A nanobody against a peptidoglycan-binding protein from Limnobaculum

A glutamate stands out on this surface: it sits in a helix directly beside a second glutamate, so the two put a patch of negative charge next to an otherwise largely greasy groove. The target is a peptidoglycan-binding protein from Limnobaculum, perhaps a single domain of it, and the binder is a nanobody, numbered here sequentially along its chain. The structures and binding outcomes below are all computed from predicted complexes, not measured, so whether any of these designs really binds is unknown.

Target sequence: MKPYSVTFIHALDYLLRAEGGYVNDPADRGGETKYGISKRAYPHLNIAALTEEQATDIYYRDYWLKAKCDQLPPGISLMVFDGIVQHGSTTAIQQLQRAPGVTDDGIIGQRTLISANTTMVSVRFICQRILTQRSRTYARIVANNPSQAKFISGWFNRLDSLMLAVEEVVG
Starting nanobody sequence: QVQLVETGGGLVQPGGSLRLSCTASGFDSDFHFMTWYRQAPGKQRELVAVINIKEEFQNYTDSVRGRFTISRDNTKNMVYLQMNSLKPEDTAVYYCNVFMKNSWGQGTQVTVSS

This is the structural model for those sequences.
Amino acid sequence: MKPYSVTFIHALDYLLRAEGGYVNDPADRGGETKYGISKRAYPHLNIAALTEEQATDIYYRDYWLKAKCDQLPPGISLMVFDGIVQHGSTTAIQQLQRAPGVTDDGIIGQRTLISANTTMVSVRFICQRILTQRSRTYARIVANNPSQAKFISGWFNRLDSLMLAVEEVVG
Amino acid sequence: QVQLVETGGGLVQPGGSLRLSCTASGFDSDFHFMTWYRQAPGKQRELVAVINIKEEFQNYTDSVRGRFTISRDNTKNMVYLQMNSLKPEDTAVYYCNVFMKNSWGQGTQVTVSS
């Protein structure tokens, strides 16, 4: 068992404030949800009985480690982690890759990790460039489906909160 | 509701030591993380240390690693931050926080100056 990093616990604490608590709305396409973990994504879980420890392990195993956030600088790891939850792994990794200008194939490999860890600019600057990529993703979503425009304010409120959380780990 | 009380702050010389305490009440889960944050005047609150009380896991931000130690009292609901080799840049209000409860105490002031 590898202990969680301070950055992971901070990132998850931020994310769960944004994702809310238990929800079971028949109209919700994700279905029963607790700690931001849905029955649709985990059909074999008893969502109502999900504990904080189980939720933490799911996010660590299936999101943090799967995207190699443990190998990214603090701040960038938080940005990617939140992006995976909101946009999915491929999109979030492409958003990271475009920030330092490497190939945006959506696969977090050695070239992406080296670029993120050896950047000539600050971690904070790379985080700002990732925010620009997320903003472009929001613009594309609305351009492709204008009915999504009603969510724009909430999406940008999340970006504001995300940068506050990033500042708490990049100092 | 979770209630948090931080104590143990004060004025100390560079190189000195302080032990902060956090009493937390109002939760009933054995699985939780407790975190220390600090906020210097005019700056954003920043992460310091985390402990998983149930599993005895601890970790620290790089700026305090090797100087600060987070620990718990065996009687539960008590978390400490032992701060050694204090520097002027450690001057801040220190807060404890319980993971996922979004609850903050008043904090305790630590001042490191000649």
């Amino acid at each position: 068992m590898k202990p969680y990093s301070v950055t992971f616990i901070h990132a998850l604490d931020y994310l769960l404030r944004a994702e809310g608590g238990y929800v079971n709305d028949p109209a919700d396409r994700g279905g029963e949800t607790k700690y931001g973990i849905s029955k649709r994504a985990y059909p074999h879980l008893n969502i109502a009985a999900l504990t904080e420890e189980q939720a933490t392990d799911i996010y660590y195993r299936d999101y943090w480690l799967k995207a190699k956030c443990d190998q990214l600088p603090p701040g960038i790891s938080l940005m990617v982690f939140d992006g995976i939850v909101q946009h999915g792994s491929t999109t979030a990794i492409q958003q990271l890759q475009r920030a330092p200008g490497v190939t945006d194939d959506g696969i977090i490999g050695q070239r992406t990790l080296i670029s993120a860890n050896t950047t000539m600019v600050s971690v904070r600057f790379i985080c700002q460039r990732i925010l620009t990529q997320r903003s472009r993703t929001y613009a594309r979503i609305v351009a492709n489906n204008p009915s999504q425009a009603k969510f724009i304010s909430g999406w940008f409120n999340r970006l504001d909160s995300l940068m506050l959380a990033v500042e708490e780990v990049v100092g | 509701q979770v209630q948090l009380v931080e104590t143990g702050g004060g004025l100390v010389q560079p190189g000195g030591s302080l032990r902060l305490s956090c009493t937390a009440s109002g939760f009933d889960s054995d699985f939780h993380f407790m975190t220390w944050y600090r906020q210097a005047p005019g700056k954003q609150r920043e992460l310091v240390a985390v402990i998983n009380i149930k599993e005895e896991f601890q970790n620290y931000t790089d700026s305090v690693r090797g100087r600060f130690t987070i620990s718990r009292d065996n009687t539960k609901n008590m978390v400490y931050l032992q701060m050694n080799s204090l520097k002027p840049e450690d001057t801040a209000v220190y807060y404890c926080n319980v993971f996922m409860k979004n609850s903050w105490g008043q904090g305790t002031q630590v001042t490191v100056s000649s």

The paired acids are the target's E52 and E53. Nearby, one helix offers V6, I9 and L12 as greasy surface, with H10 and D13 among them, while Y4 lies in the loop just before it. In the starting model, the nanobody's K101 forms a salt bridge with E52, and its K54 forms one with E53. F33 and F99 pack on I9, F57 packs on P3 and Y4, and framework residue R45 pairs with E168. Each step below edits the parent sequence, meaning the best design so far.

The first step tests V50A. V50, in CDR2, packs on the target's V6 and I9. V50A, applied to this binder, yields a predicted binder about equivalent to the parent sequence, which stays unchanged. A50 only grazes V6 and I9, while the binder's L47 gains packing on V169. The smaller side chain gives up greasy contact, and the gain at L47 may offset that.

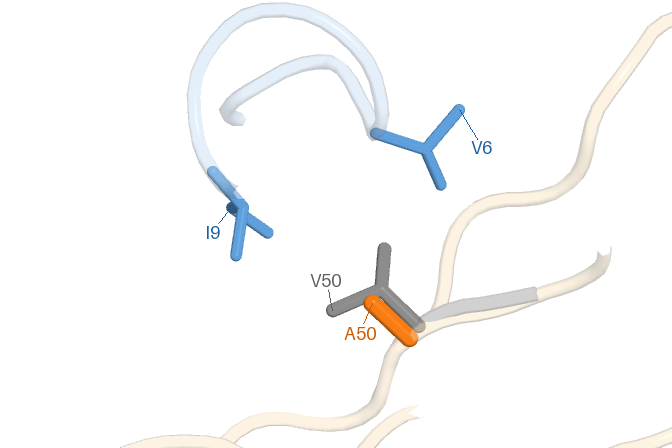
Close-up of V50A, with the old side chain gray, the new one orange and target residues V6 and I9 blue. Dashes in these pictures mark polar contacts in a single prediction; only those that persist from model to model count as bonds in the text.

The next step combines E55P in CDR2 with M100V in CDR3. E55 lies near E53, an unfavorable pairing of like charges. M100 packs on L16, Y35 and E52, and its backbone hydrogen-bonds to D13. The binder with both edits is a weaker predicted hit than the parent sequence, so neither is kept. Neither new residue has a reliably modelled position. Removing a like charge evidently does not rescue the pair, but the contacts cannot show which edit does the harm.

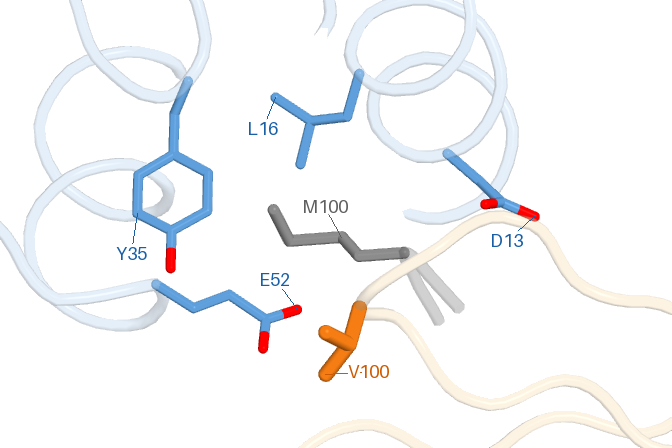
Close-up of M100V, with target residues D13, L16, Y35 and E52.

Position 100 is edited again, now as M100G together with F57Y. F57, in CDR2, packs on P3 and Y4; M100 has the contacts just described. The variant with F57Y and M100G is predicted to be a far stronger binder than the parent sequence, and both edits are carried forward. Y57 packs on M1 and Y4, and its side chain hydrogen-bonds to the backbone of Y4. G100 keeps the backbone hydrogen bond to D13 without any side chain. Elsewhere, Y37 gains a hydrogen bond to D13 and W104 packs on R17, while L47 loses its backbone bond with E168 and V50 its packing on V6. Tyrosine's added hydroxyl probably contributes, but the two edits are not separated.

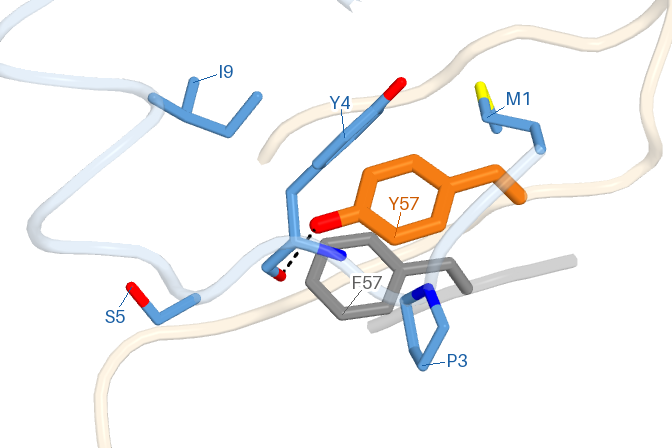
Close-up of F57Y, with target residues M1, P3, Y4, S5 and I9.

F31G comes next, in CDR1. F31 has only marginal contact with E52. Predicted binding is evaluated for F31G, which helps, and the edit is kept. G31 itself still hardly meets E52, but the backbone of F33 now hydrogen-bonds to E52, and F99 packs on that same glutamate. Removing a bulky ring that contributed little may let its neighbors sit closer.

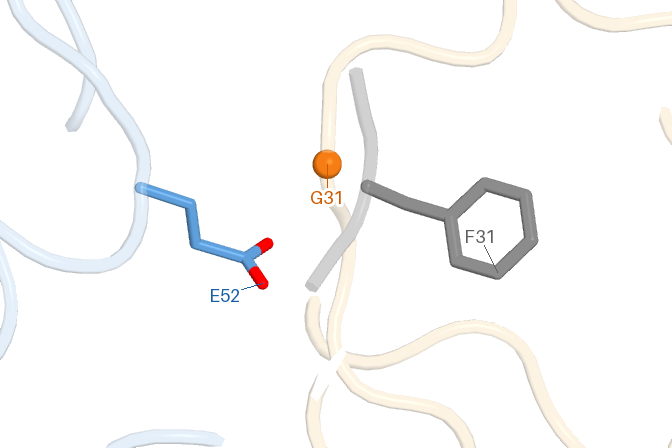
Close-up of F31G, with target residue E52.

The following step is F33G, also in CDR1. F33 packs on I9 and makes the backbone hydrogen bond to E52. In terms of predicted binding, F33G is a large step backward from the parent sequence, and F33 stays. G33 has no dependable placement in the model. Glycine has no side chain with which to cover I9, which likely accounts for part of the loss.

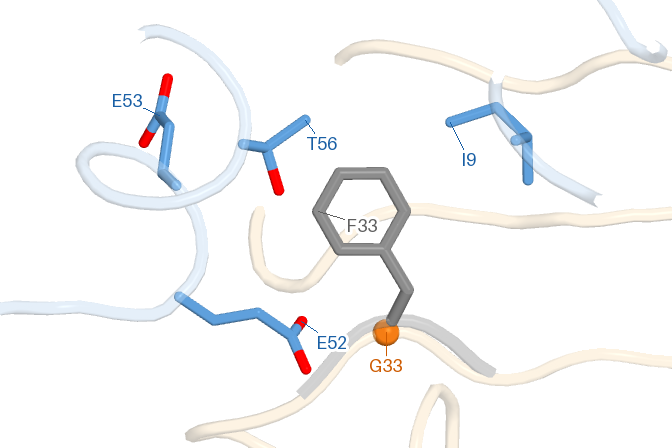
Close-up of F33G, with target residues I9, E52, E53 and T56.

T35D changes the end of CDR1, where T35 comes only marginally close to D13. T35D, applied to this binder, yields a much looser predicted binder of the target and is not kept. The model does not settle on a position for D35. An added negative charge near the acidic D13 would be expected to repel it.

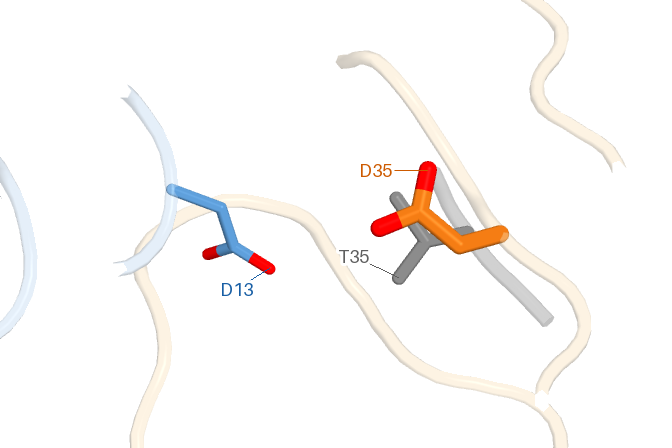
Close-up of T35D, with target residue D13.

Y57N returns to CDR2. In the parent sequence Y57 packs on K2, Y4 and I9, and its side chain hydrogen-bonds to the backbone of Y4. The binder with Y57N is a far weaker predicted hit than the parent sequence, and Y57 stays. N57 packs only on P3, and Y37 loses its packing on H10. Asparagine is polar but small and has no ring, so it probably cannot replace the tyrosine's broad contact.

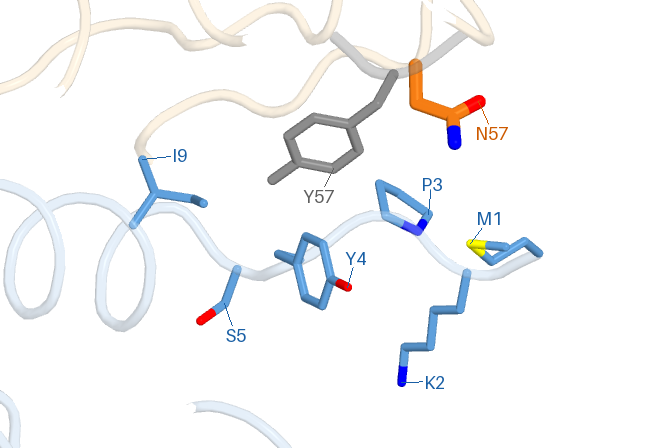
Close-up of Y57N, with target residues M1, K2, P3, Y4, S5 and I9.

Y57L is then tried together with N102K in CDR3. Y57 has the contacts given above, and N102 packs on R17. The variant with Y57L and N102K is predicted to be a far weaker binder than the parent sequence, and neither edit is kept. Neither new side chain is placed with confidence. Leucine lacks the ring and hydroxyl, and lysine brings a positive charge toward the positive R17; either could hurt, and the pair does not say which does.

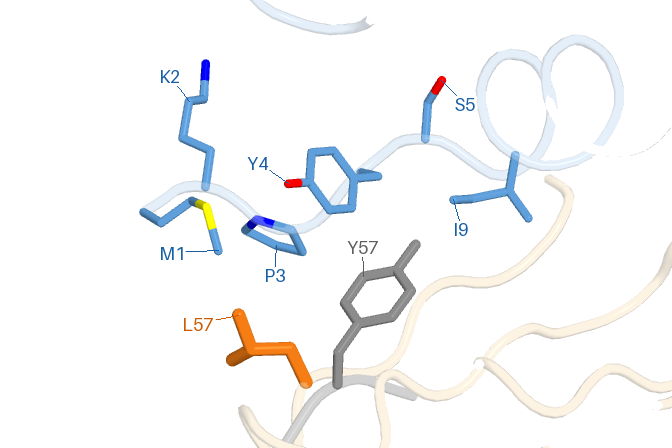
Close-up of Y57L, with target residues M1, K2, P3, Y4, S5 and I9.

Y57M tests a long, flexible, greasy side chain in place of the same tyrosine. Predicted binding is evaluated for Y57M, which hurts it badly, so the parent sequence is unchanged. M57 still packs on Y4, but the contacts with K2 and I9 and the hydrogen bond are gone. Y37 also loses its packing on H10, and N102 its packing on R17. Greasy character alone seems insufficient here.

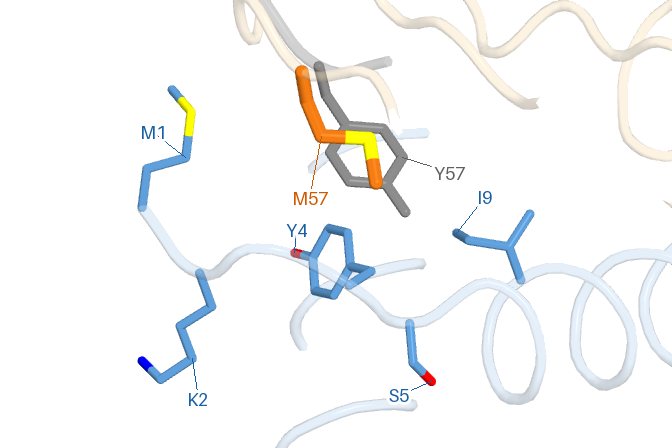
Close-up of Y57M, with target residues K2, M1, Y4, S5 and I9.

Two CDR2 asparagines change together in N52K and N59Y. N52 has slight contact with E53. N59 packs on V6, and its side chain hydrogen-bonds to the backbone of Y4. In terms of predicted binding, this pair is a large step backward from the parent sequence, and both asparagines stay. Neither replacement is confidently positioned. Tyrosine's extra bulk may not fit where N59 sits, though the effect of each edit remains unknown.

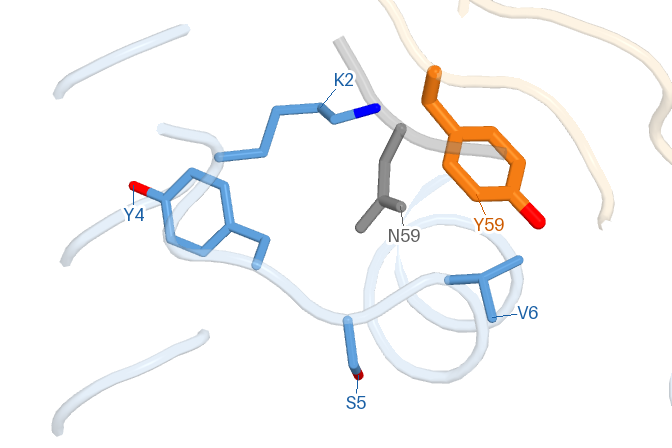
Close-up of N59Y, with target residues K2, Y4, S5 and V6.

F33Y revisits the CDR1 position that packs on I9 and hydrogen-bonds through its backbone to E52. F33Y, applied to this binder, yields a tighter predicted binder of the target, and it is carried forward. Y33 keeps the backbone bond to E52, while its side chain hydrogen-bonds to E53 and packs on it. L47 now packs on I9. The ring is retained and a polar hydroxyl is added, which suits a site bordered by acids.

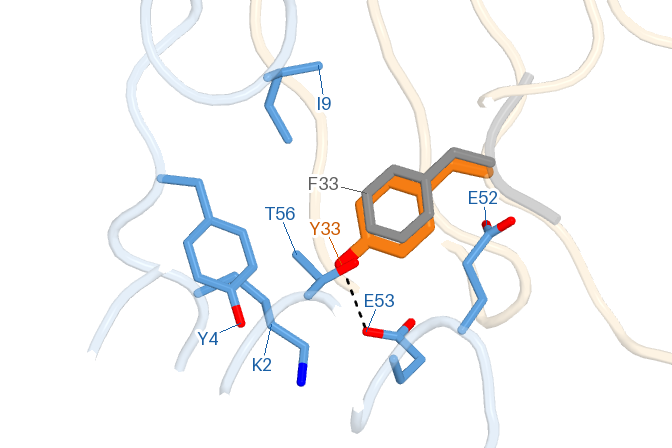
Close-up of F33Y, with target residues K2, Y4, I9, E52, E53 and T56.

H32R concerns the neighboring CDR1 residue. H32 packs on E52 and hydrogen-bonds to it. The binder with H32R is a far weaker predicted hit than the parent sequence, so H32 stays. R32 scarcely meets E52; Y33 loses its hydrogen bond to E53, L47 its packing on I9, and N102 its packing on R17. Opposite charge alone would have favored arginine, so its different size and shape may be what disturbs the fit.

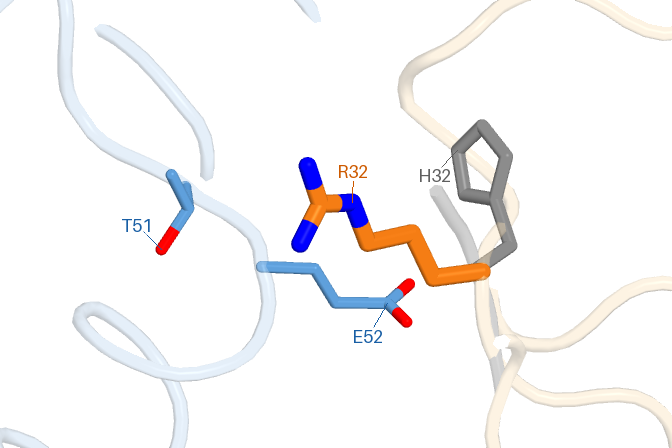
Close-up of H32R, with target residues T51 and E52.

F99H and N102S alter CDR3 together. F99 packs on I9, L12, D13, L16 and E52, while N102 packs on R17. The variant with F99H and N102S is predicted to be a far weaker binder than the parent sequence, and neither edit is kept. Neither new residue has a trustworthy position. Histidine is more polar than phenylalanine and probably suits the greasy surface less well, but N102S may share the blame.

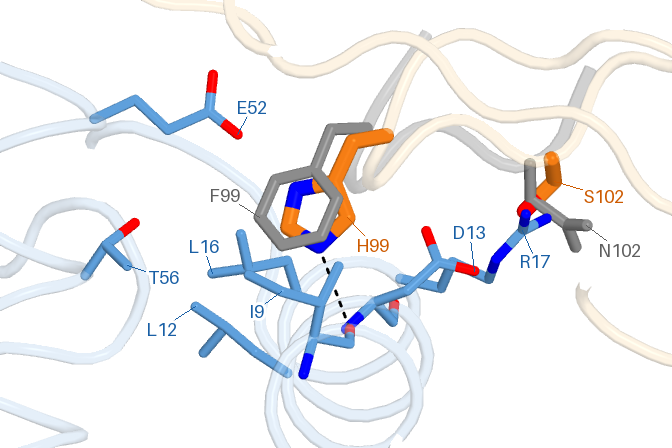
Close-up of F99H and N102S, with target residues I9, L12, D13, L16, R17, E52 and T56.

D30Y edits CDR1, where D30 forms a salt bridge with K34 and a hydrogen bond to Y35. Predicted binding is evaluated for D30Y, which hurts it, and D30 is retained. Y30 makes no lasting contact with the target. Tyrosine carries no negative charge to pair with K34, a likely part of the loss.

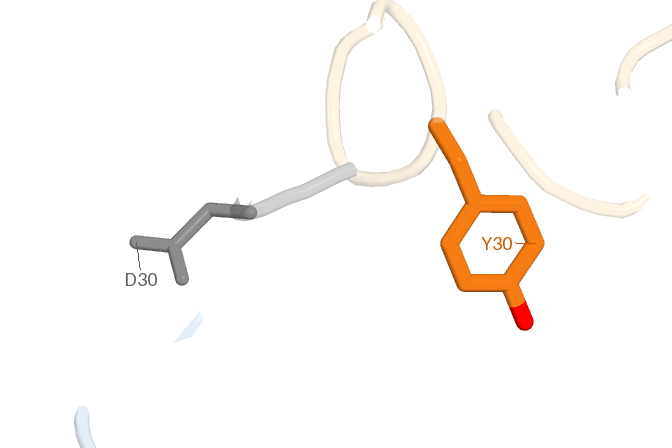
Close-up of D30Y, with the old binder laid onto the new pose and no target residue close enough to be drawn.

K101F replaces a CDR3 lysine that, in the current parent sequence, has only light contact with R17. In terms of predicted binding, K101F is a large step backward from the parent sequence, and K101 stays. F101 lightly touches R17 and Y22, and D30 loses its salt bridge with K34. That loss may contribute, but the contacts do not fully explain so large a drop.

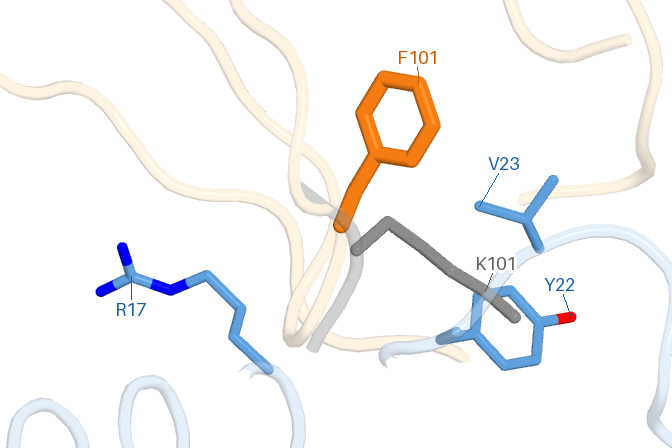
Close-up of K101F, with target residues R17, Y22 and V23.

F99L tests the broad CDR3 contact on its own. F99 packs on I9, L12, D13, L16 and E52. F99L, applied to this binder, yields a predicted binder about equivalent to the parent sequence, which keeps F99. L99 still packs on L12, D13 and L16, and N102 gains a hydrogen bond to R17. Against that, D30 loses its salt bridge with K34, Y33 its backbone bond to E52, and N52 its hydrogen bond to E53. Leucine is also bulky and greasy, which may be enough to hold the position.

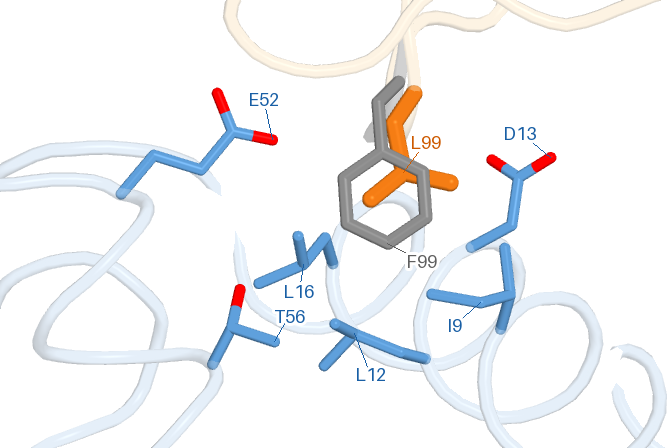
Close-up of F99L, with target residues I9, L12, D13, L16, E52 and T56.

F99G removes the same side chain altogether, and with it whatever packing it supplies. The binder with F99G is a far weaker predicted hit than the parent sequence, and F99 stays. G99 cannot be placed reliably. With no side chain, it likely leaves the greasy surface around I9, L12 and L16 uncovered.

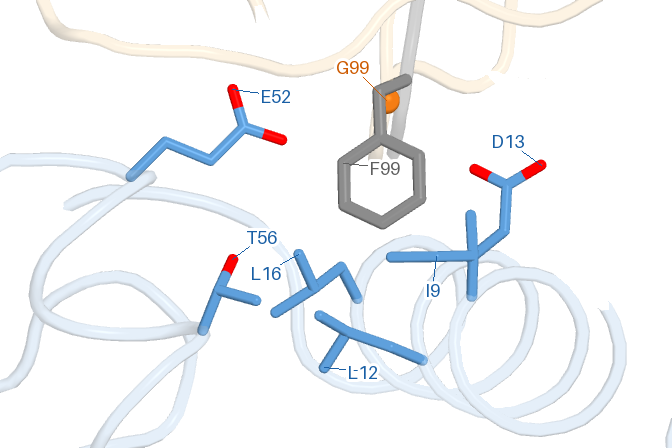
Close-up of F99G, with target residues I9, L12, D13, L16, E52 and T56.

F99S puts a small polar side chain at that position instead. The F99S variant is predicted to be a far weaker binder than the parent sequence, so F99 is retained. S99 has no settled position either. Serine is probably too small and too polar to replace the lost greasy contact.

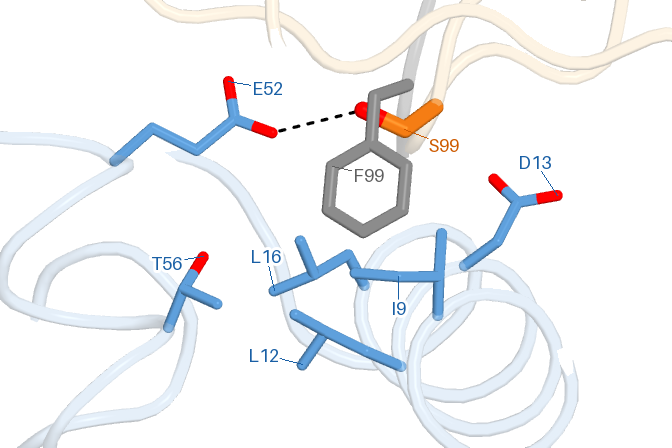
Close-up of F99S, with target residues I9, L12, D13, L16, E52 and T56.

The best design overall therefore carries F31G, F33Y, F57Y and M100G, and its predicted binding is far better than that of the starting nanobody.

Final nanobody sequence: QVQLVETGGGLVQPGGSLRLSCTASGFDSDGHYMTWYRQAPGKQRELVAVINIKEEYQNYTDSVRGRFTISRDNTKNMVYLQMNSLKPEDTAVYYCNVFGKNSWGQGTQVTVSS

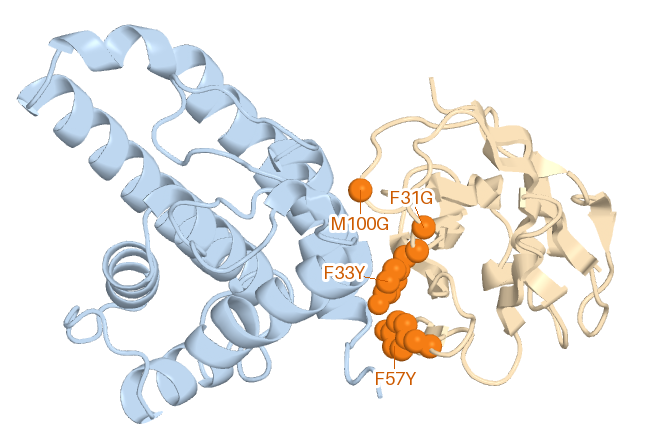
The whole final complex, with the target pale blue, the binder pale orange and the side chains that differ from the start shown as orange spheres.

For this target, the predictions favor a binder that covers the greasy helix and meets the polar groups around it. Position 99 needs greasy bulk: phenylalanine and leucine serve about equally, while glycine and serine fail badly. Position 57 favors tyrosine, whose ring packs on K2, Y4 and I9 and whose side chain bonds to the backbone of Y4; asparagine and methionine alone are much worse. Position 33 needs an aromatic ring, and tyrosine, which reaches E53, is favored over phenylalanine.

Around this core, the predictions favor glycine at 31, histidine at 32 facing E52, and aspartate at 30 facing K34. Lysine is favored over phenylalanine at 101, for reasons the contacts leave partly open. Position 50 tolerates either valine or alanine. Glycine at 100 belongs to a strongly favored pair, but its own share is unknown, as are the separate roles of N52, N59 and N102.

What to avoid is an acid at position 35, near D13, and small or polar replacements at 99. Nor should charge matching be trusted by itself: arginine at 32, beside E52, is predicted to be much worse than histidine.